# Mutating a nanobody against a molybdopterin synthase sulfur carrier subunit

The binder covers a helical surface and its neighbouring loops on the molybdopterin synthase sulfur carrier subunit from Microbacteriaceae, where charged side chains surround small and hydrophobic ones. All structures and binding effects described here are computed rather than measured.

Target: MTRATLRFFAAARAAVGLDEQVVELPDDERATVGRLLAEVRPVEGTSAADWRDVLLRCSFLVDGLTTRDREQLVADGDVVDVMPPFAGG

Starting nanobody: QVQLAETGGGLVQPGGARTLSCAASESMGRIDVMGWYRQAPGKPRELVAEISRRYNTLYGDSLKGRFTISRDNAANTVNLQMNNLAPEDTALYYCNALSFISYDLQQYWGQGTQVTVSS

The predicted pose of the binder on its target:
Amino acid sequence: MTRATLRFFAAARAAVGLDEQVVELPDDERATVGRLLAEVRPVEGTSAADWRDVLLRCSFLVDGLTTRDREQLVADGDVVDVMPPFAGG
Amino acid sequence: QVQLAETGGGLVQPGGARTLSCAASESMGRIDVMGWYRQAPGKPRELVAEISRRYNTLYGDSLKGRFTISRDNAANTVNLQMNNLAPEDTALYYCNALSFISYDLQQYWGQGTQVTVSS
């Protein structure tokens, strides 16, 4: 069981409607940033188009290391920061 | 590459029901999110429903309660059950899939299947 906390910032926070969400994946799945992100449920009333844009364009901080690699492995108890693209893109 | 094939469209009377199916050419194990979008003439394409590997669902705001998405990994399909259909549901319905592989987020679209609701 991999349990990670996803924290959402700026436009990603606005699109999901949450400061953070805990996501769990069973041991028989590779716990990657992409697989964790795919299980996030934006709150009711947010724009699905905005959330889809975050899914397609965001970057991540995993234990202080910046990456755009959705195959980045995540350990049990890790915190993943979900960041939108920098201003202008 | 993943190819998506929609079936189940057609003409339906108001109040009727219909199930759309989307078959994927590759194993569902490579697909992290699948779903349905629709586009009526002159309107932007909108989310109808999507479902993740872990069966977490998201529905378009106006569609909740009438439509149900399900994922059948054994049949390599995603299905959309539509109930109590109304003329405003008339649209071209597209299957969509997302695969998160390294830096290359891969998005796939089907060609669409038409649902027409008329008395």
């Amino acid at each position: 069981m991999t349990r990670a906390t996803l924290r959402f910032f700026a436009a990603a926070r606005a699109a999901v409607g949450l400061d953070e969400q805990v996501v769990e994946l069973p041991d028989d799945e590779r716990a990657t940033v992409g697989r964790l992100l795919a299980e996030v449920r934006p709150v009711e009333g947010t724009s699905a188009a905005d959330w889809r844009d975050v899914l397609l364009r965001c970057s991540f901080l995993v234990d202080g290391l910046t990456t755009r690699d959705r195959e980045q492995l995540v350990a049990d108890g890790d915190v993943v920061d979900v960041m939108p693209p920098f201003a202008g893109g | 590459q993943v190819q998506l094939a929609e079936t189940g469209g057609g003409l339906v009377q108001p109040g009727g029901a219909r199930t759309l199916s989307c078959a994927a050419s590759e194993s569902m194990g490579r697909i992290d999110v699948m779903g349905w979008y629709r586009q009526a003439p002159g309107k932007p394409r909108e989310l109808v429903a999507e479902i993740s590997r872990r069966y977490n669902t998201l529905y378009g705001d106006s569609l909740k309660g009438r439509f149900t998405i399900s994922r059948d990994n054994a049949a390599n399909t995603v299905n959309l059950q539509m109930n109590n259909l109304a003329p405003e549901d008339t649209a071209l319905y597209y299957c969509n899939a997302l695969s998160f592989i390294s830096y290359d987020l891969q998005q796939y679209w089907g060609q669409g299947t038409q649902v027409t609701v008329s008395s």

Numbering runs sequentially along each chain, without an antibody scheme. Every mutation is in the binder, and each design derives from and is compared with the incumbent, the best design so far. Initially, the binder's CDR2 loop lies against target E39, while CDR3 spans target A38, R52 and R70.

## G to Y at position 29, F to D at position 100

The predicted affinity of this design is down. Binder F100 packs against target G34, A38, L55 and R70, whereas D100 gives up that packing and brings a negative charge near target E71, a plausible cost. Binder Y29, in CDR1, finds no lasting partner.

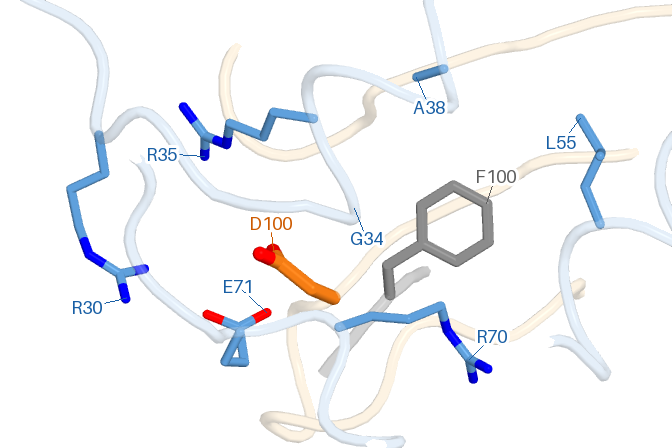
F to D at position 100 near target G34, A38 and E71, with old side chains gray, new ones orange and target residues blue. Here and below, any dashes link polar atoms that lie close in one sampled model; the text counts only contacts that most of the models share.

## S to F at position 52, L to N at position 98

These mutations greatly weaken predicted binding. No reliable pose emerges. Originally, binder S52 hydrogen-bonds to target E39 and binder L98 rests on target R52. Phenylalanine lacks the hydroxyl and asparagine is polar, so either could be responsible.

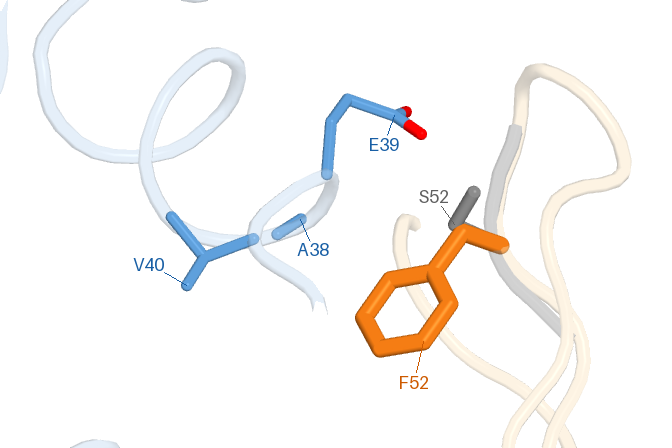
S to F at position 52, overlaid on the incumbent's pose, with target A38, E39 and V40.

## L to S at position 58, S to K at position 102

Once these mutations are introduced, the modelled interaction weakens. Binder S58 loses the leucine's packing on target P42 and only grazes R41. Binder K102 retains a hydrogen bond with target R70, so the lost packing is the more visible suspect.

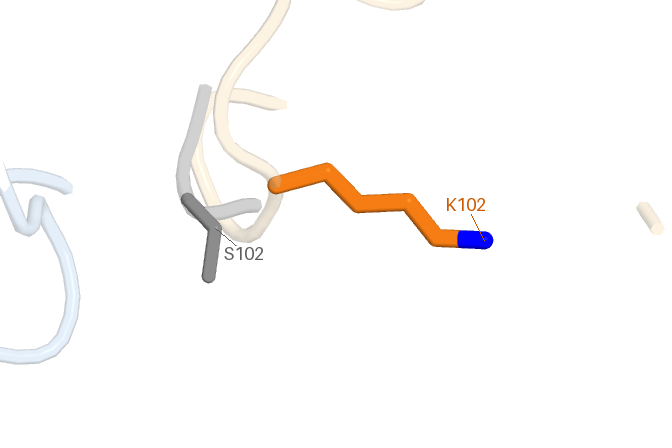
S to K at position 102, with the old binder overlaid on the new pose and no target residue close enough to draw.

## R to D at position 54, N to D at position 96

This form is predicted to grip the target far less tightly. Its placement is uncertain. Binder R54 forms a salt bridge with target E29 and packs on L25, P26 and E39, where aspartate might be repelled. The mutation of binder N96, which hydrogen-bonds to target R52, may also contribute.

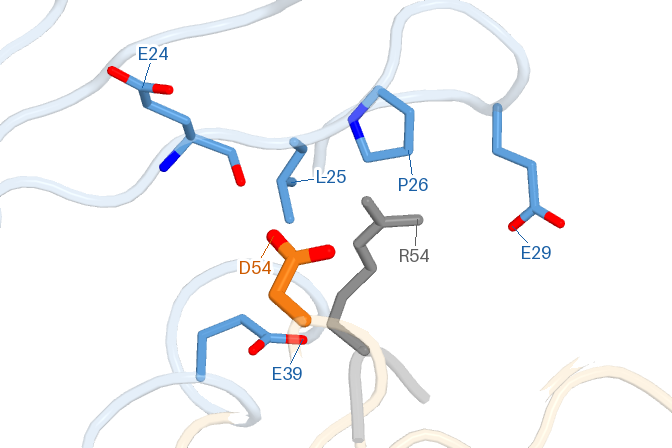
R to D at position 54 with target P26, E29 and E39.

## D to N at position 32, Y to K at position 103

The main finding is a large loss of predicted binding. No dependable pose is available to explain it. In the incumbent, binder D32 skims target R35 and A38, and binder Y103 packs on target R68 and D69. Both mutations make the binder more positive near arginines, which may be unfavorable.

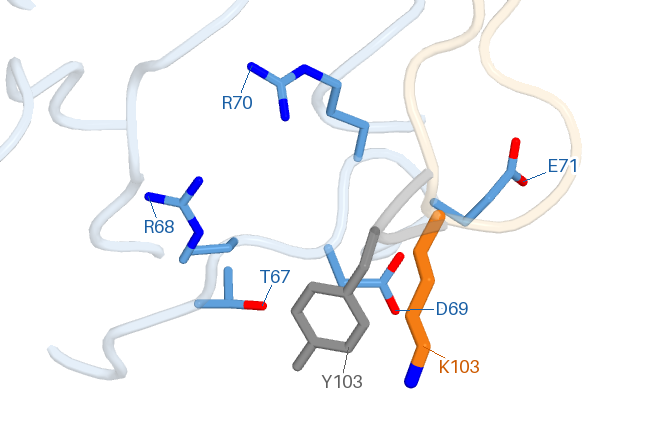
Y to K at position 103, overlaid on the incumbent's pose, with target R68, D69 and R70.

## N to Q at position 56, T to W at position 57

The prediction here is little change in binding. The pose shifts, and binder Q56 loses the asparagine's hydrogen bond to target E39 and its packing on R41. Binder W57 now packs on both residues, perhaps compensating. The starting sequence remains the incumbent.

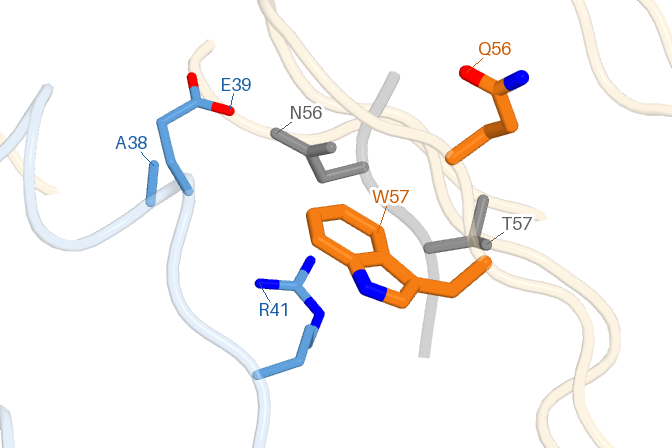
N to Q at position 56 and T to W at position 57 with target E39 and R41.

## R to E at position 53, R to L at position 54

Predicted affinity is up, and this design becomes the incumbent. Binder R53 faces the like charge of target R35, whereas E53 forms a salt bridge with it, despite nearby target D28, E29 and E39. Binder L54 loses the bridge to target E29 but keeps packing on P26 and E39. Charge matching is a likely explanation, although neither mutation is tested alone.

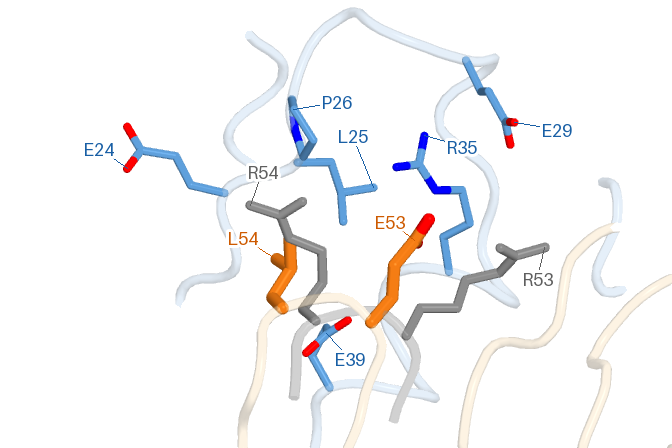
R to E at position 53 and R to L at position 54 with target P26, E29, R35 and E39.

## M to S at position 28, S to T at position 52

This pair strengthens predicted binding and is carried forward. Binder T52 hydrogen-bonds to and packs on target E39 just as serine does, and position 28 has no stable contact in either form. Binder D104 gains a backbone hydrogen bond to target R70, but the contacts do not clearly explain the improvement.

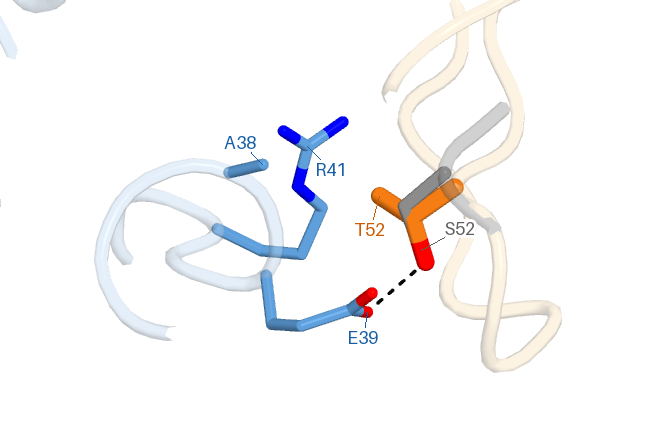
S to T at position 52 with target A38, E39 and R41.

## Y to E at position 103

With glutamate introduced, the computed interaction stays about the same, and the incumbent stands. Binder E103 loses the ring's packing on target R68 and D69 and sits near the like charge of D69, yet keeps its backbone hydrogen bond to R70. The ring appears dispensable.

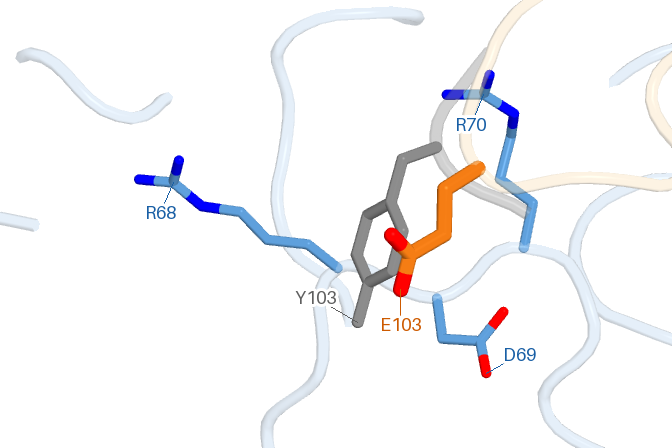
Y to E at position 103 with target R68, D69 and R70.

## F to M at position 100, S to I at position 102

This form has a much looser predicted grip. Binder F100 packs on target G34, A38, R52 and L56, of which M100 retains only A38. Binder I102 keeps the backbone pairing with target R70 but loses serine's hydrogen bond to D69. Both losses may matter.

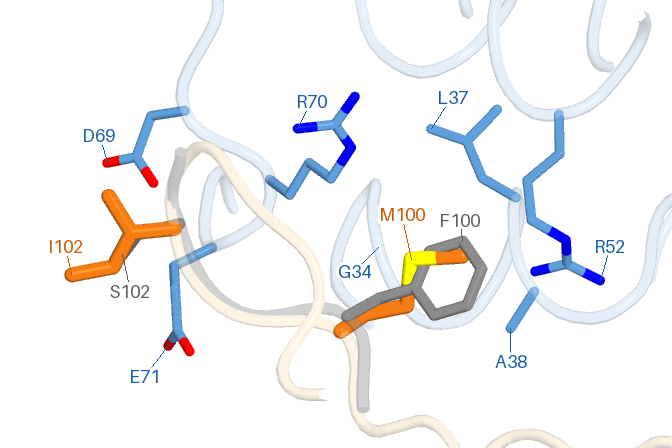
F to M at position 100 and S to I at position 102 with target A38, R52, D69 and R70.

## D to S at position 32

The notable effect of S32 is a weaker predicted interaction. It only brushes target A38, on which aspartate packs, and the salt bridge from binder E53 to target R35 disappears. Binder D32 may help seat the loops against this helix.

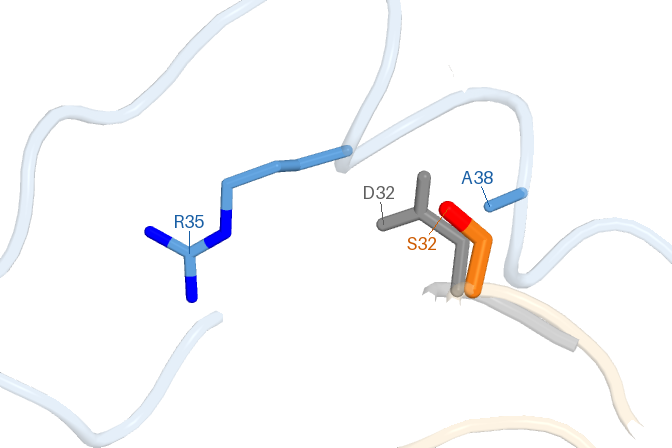
D to S at position 32 with target R35 and A38.

## S to G at position 102, L to I at position 105

The computed verdict is essentially unchanged binding, so neither mutation is kept. Binder I105 packs on target L56 as leucine does. Binder G102 loses the hydrogen bond to target D69 but preserves the backbone pairing with R70, suggesting that the serine hydroxyl is not essential.

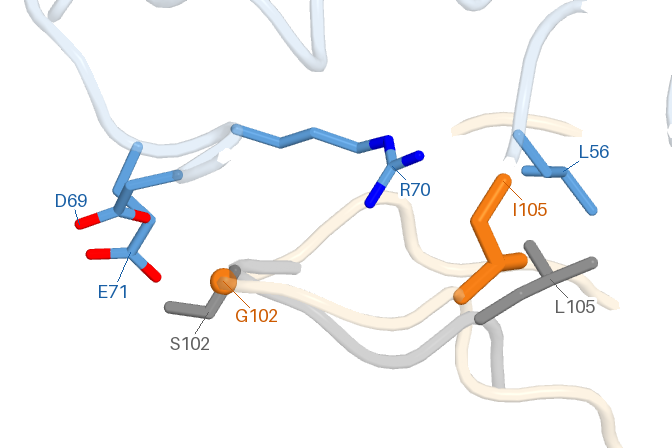
S to G at position 102 and L to I at position 105 with target L56, D69 and R70.

## F to M at position 100

Predicted affinity is down. Binder M100 packs on target G34, L37, A38 and L55 but loses R52 and L56, so a flexible chain seems a poor substitute for a flat ring. The drop is smaller than in the design that also carries I102, implying that isoleucine adds a cost there.

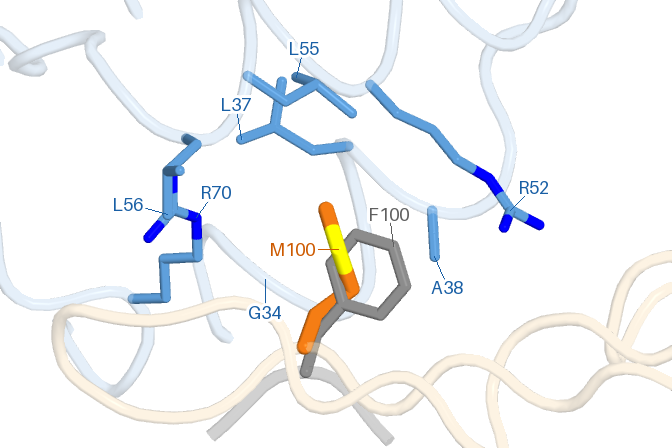
F to M at position 100 with target G34, L37, A38, R52, L55 and L56.

## E to D at position 53, L to Y at position 58

These mutations sharply weaken modelled binding. The shorter binder D53 loses the salt bridge to target R35 while remaining near the negative E39. Binder Y58 trades leucine's packing on target P42 and W51 for R41. Reach and shape may both be at fault.

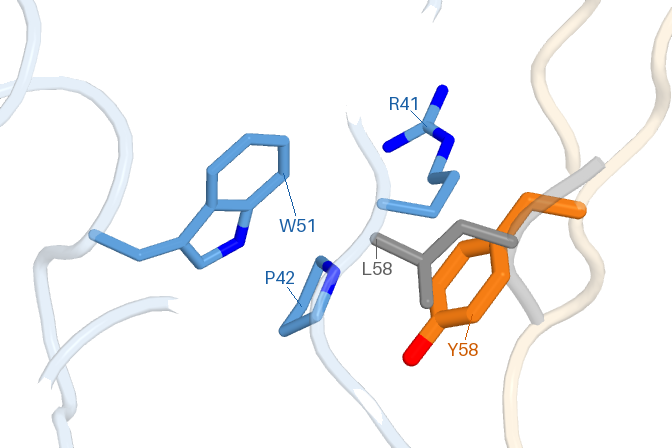
L to Y at position 58 with target R41, P42 and W51.

## D to V at position 104

Once valine is introduced, the predicted interaction weakens. The backbone hydrogen bond from binder position 104 to target R70 is lost, as is the packing of binder F100 on target L56. A branched side chain may alter how CDR3 sits.

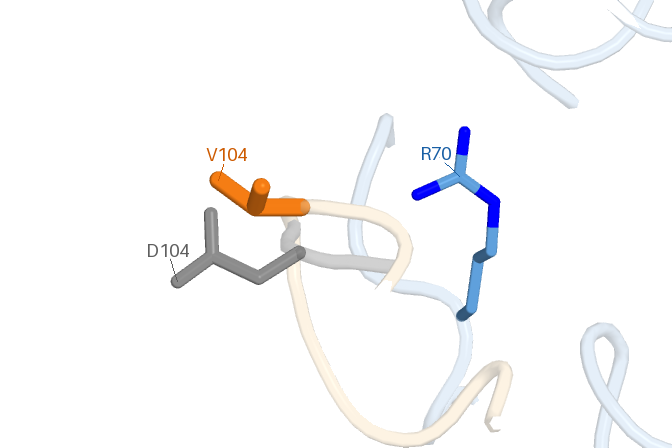
D to V at position 104 with target R70.

## F to Y at position 100

The Y100 form is predicted to grip more tightly and becomes the incumbent. Its ring still packs on target G34, A38 and L56, now also meets L37, and hydrogen-bonds to R52. Binder I101 gains a backbone hydrogen bond to target R70. Tyrosine probably suits this site by preserving aromatic packing while offering a hydroxyl to the polar rim.

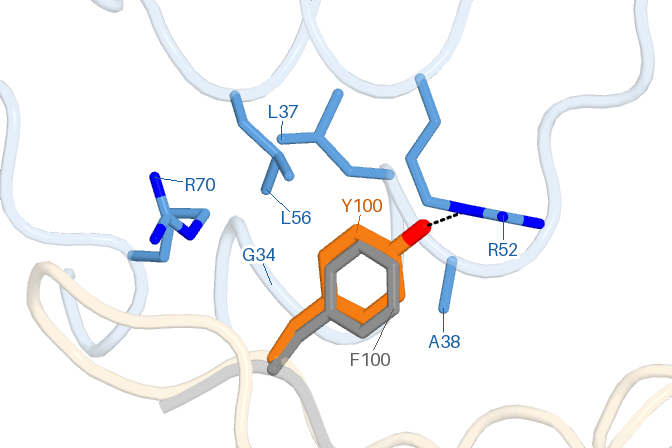
F to Y at position 100 with target G34, L37, A38, R52 and L56.

## N to S at position 56, L to G at position 98

The key result is a much weaker predicted interaction. Binder S56 still packs on target R41 but loses the hydrogen bond to E39, and binder G98 has no side chain to rest on target R52. The earlier Q56 design tolerates losing that bond, albeit with W57, which tentatively implicates position 98.

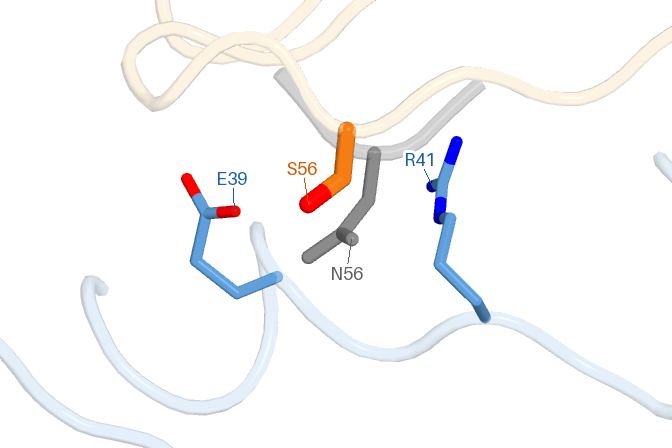
N to S at position 56 with target E39 and R41.

## Y to Q at position 100

The prediction is greatly reduced binding. Binder Q100 hydrogen-bonds to the backbone of target G34 and packs on G34 and R70, but loses L37, A38, L56 and the bond to R52. Hydrogen bonding apparently cannot replace the ring.

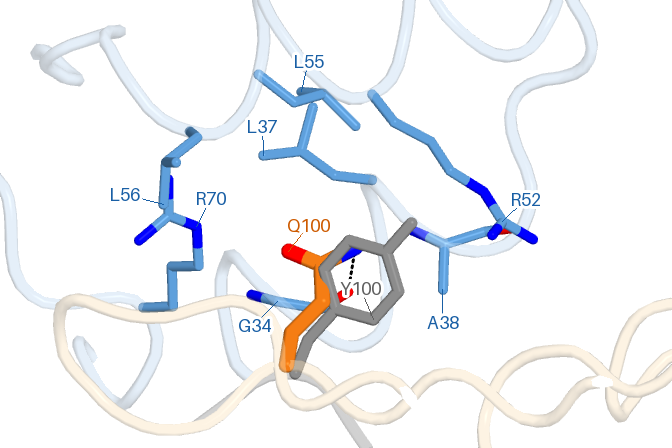
Y to Q at position 100 with target G34, L37, A38, R52, L56 and R70.

## E to S at position 53, L to N at position 98

Predicted affinity is far down. Binder S53 hydrogen-bonds to target E39 but gives up the salt bridge to R35, while binder N98 loses the packing on target R52. Several CDR3 hydrogen bonds to target D69 and R70 also vanish. The two mutations' effects cannot be separated.

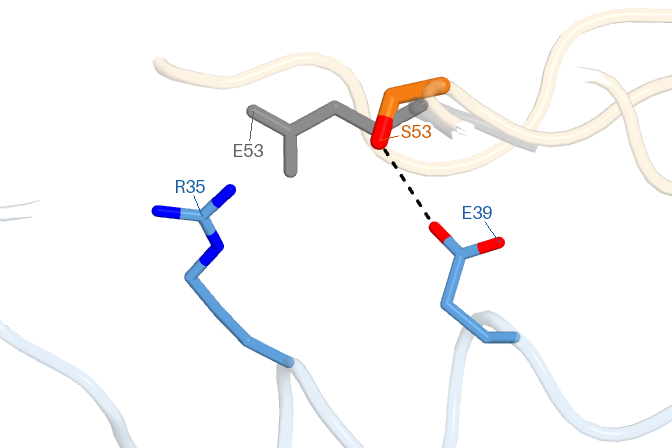
E to S at position 53 with target R35 and E39.

## What this target wants from a binder

The best design carries S28, T52, E53, L54 and Y100. Its predicted binding is far better than the starting nanobody's, and its interface is modelled with confidence.

Final nanobody: QVQLAETGGGLVQPGGARTLSCAASESSGRIDVMGWYRQAPGKPRELVAEITELYNTLYGDSLKGRFTISRDNAANTVNLQMNNLAPEDTALYYCNALSYISYDLQQYWGQGTQVTVSS

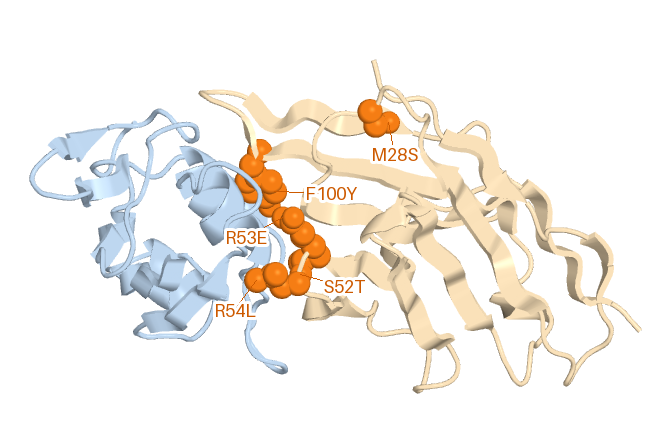
The final complex, with the target pale blue, the binder pale orange and side chains that differ from the start as orange spheres.

The predictions most clearly favor an aromatic ring at binder position 100, preferably tyrosine, covering target G34, L37, A38 and L56 and hydrogen-bonding to R52. Methionine and glutamine are disfavored there, as is the design containing aspartate. Single mutations also support keeping binder D32 against target A38 and binder D104 beside target R70.

On evidence from paired mutations, the predictions favor a small hydroxyl side chain at binder position 52 for target E39, and glutamate at 53 to reach target R35. They favor leucines at binder position 54 against target E39, at 58 against target P42 and W51, and at 98 against target R52. Every design that replaces L98 fares far worse.

Binder positions 102, 103 and 105 appear more permissive, accepting glycine, glutamate and isoleucine respectively in the designs tested. The predictions argue against positive charge facing target R35, bulk at binder position 52, isoleucine at 102, and mutations that loosen the hold of the CDR3 backbone on target R70.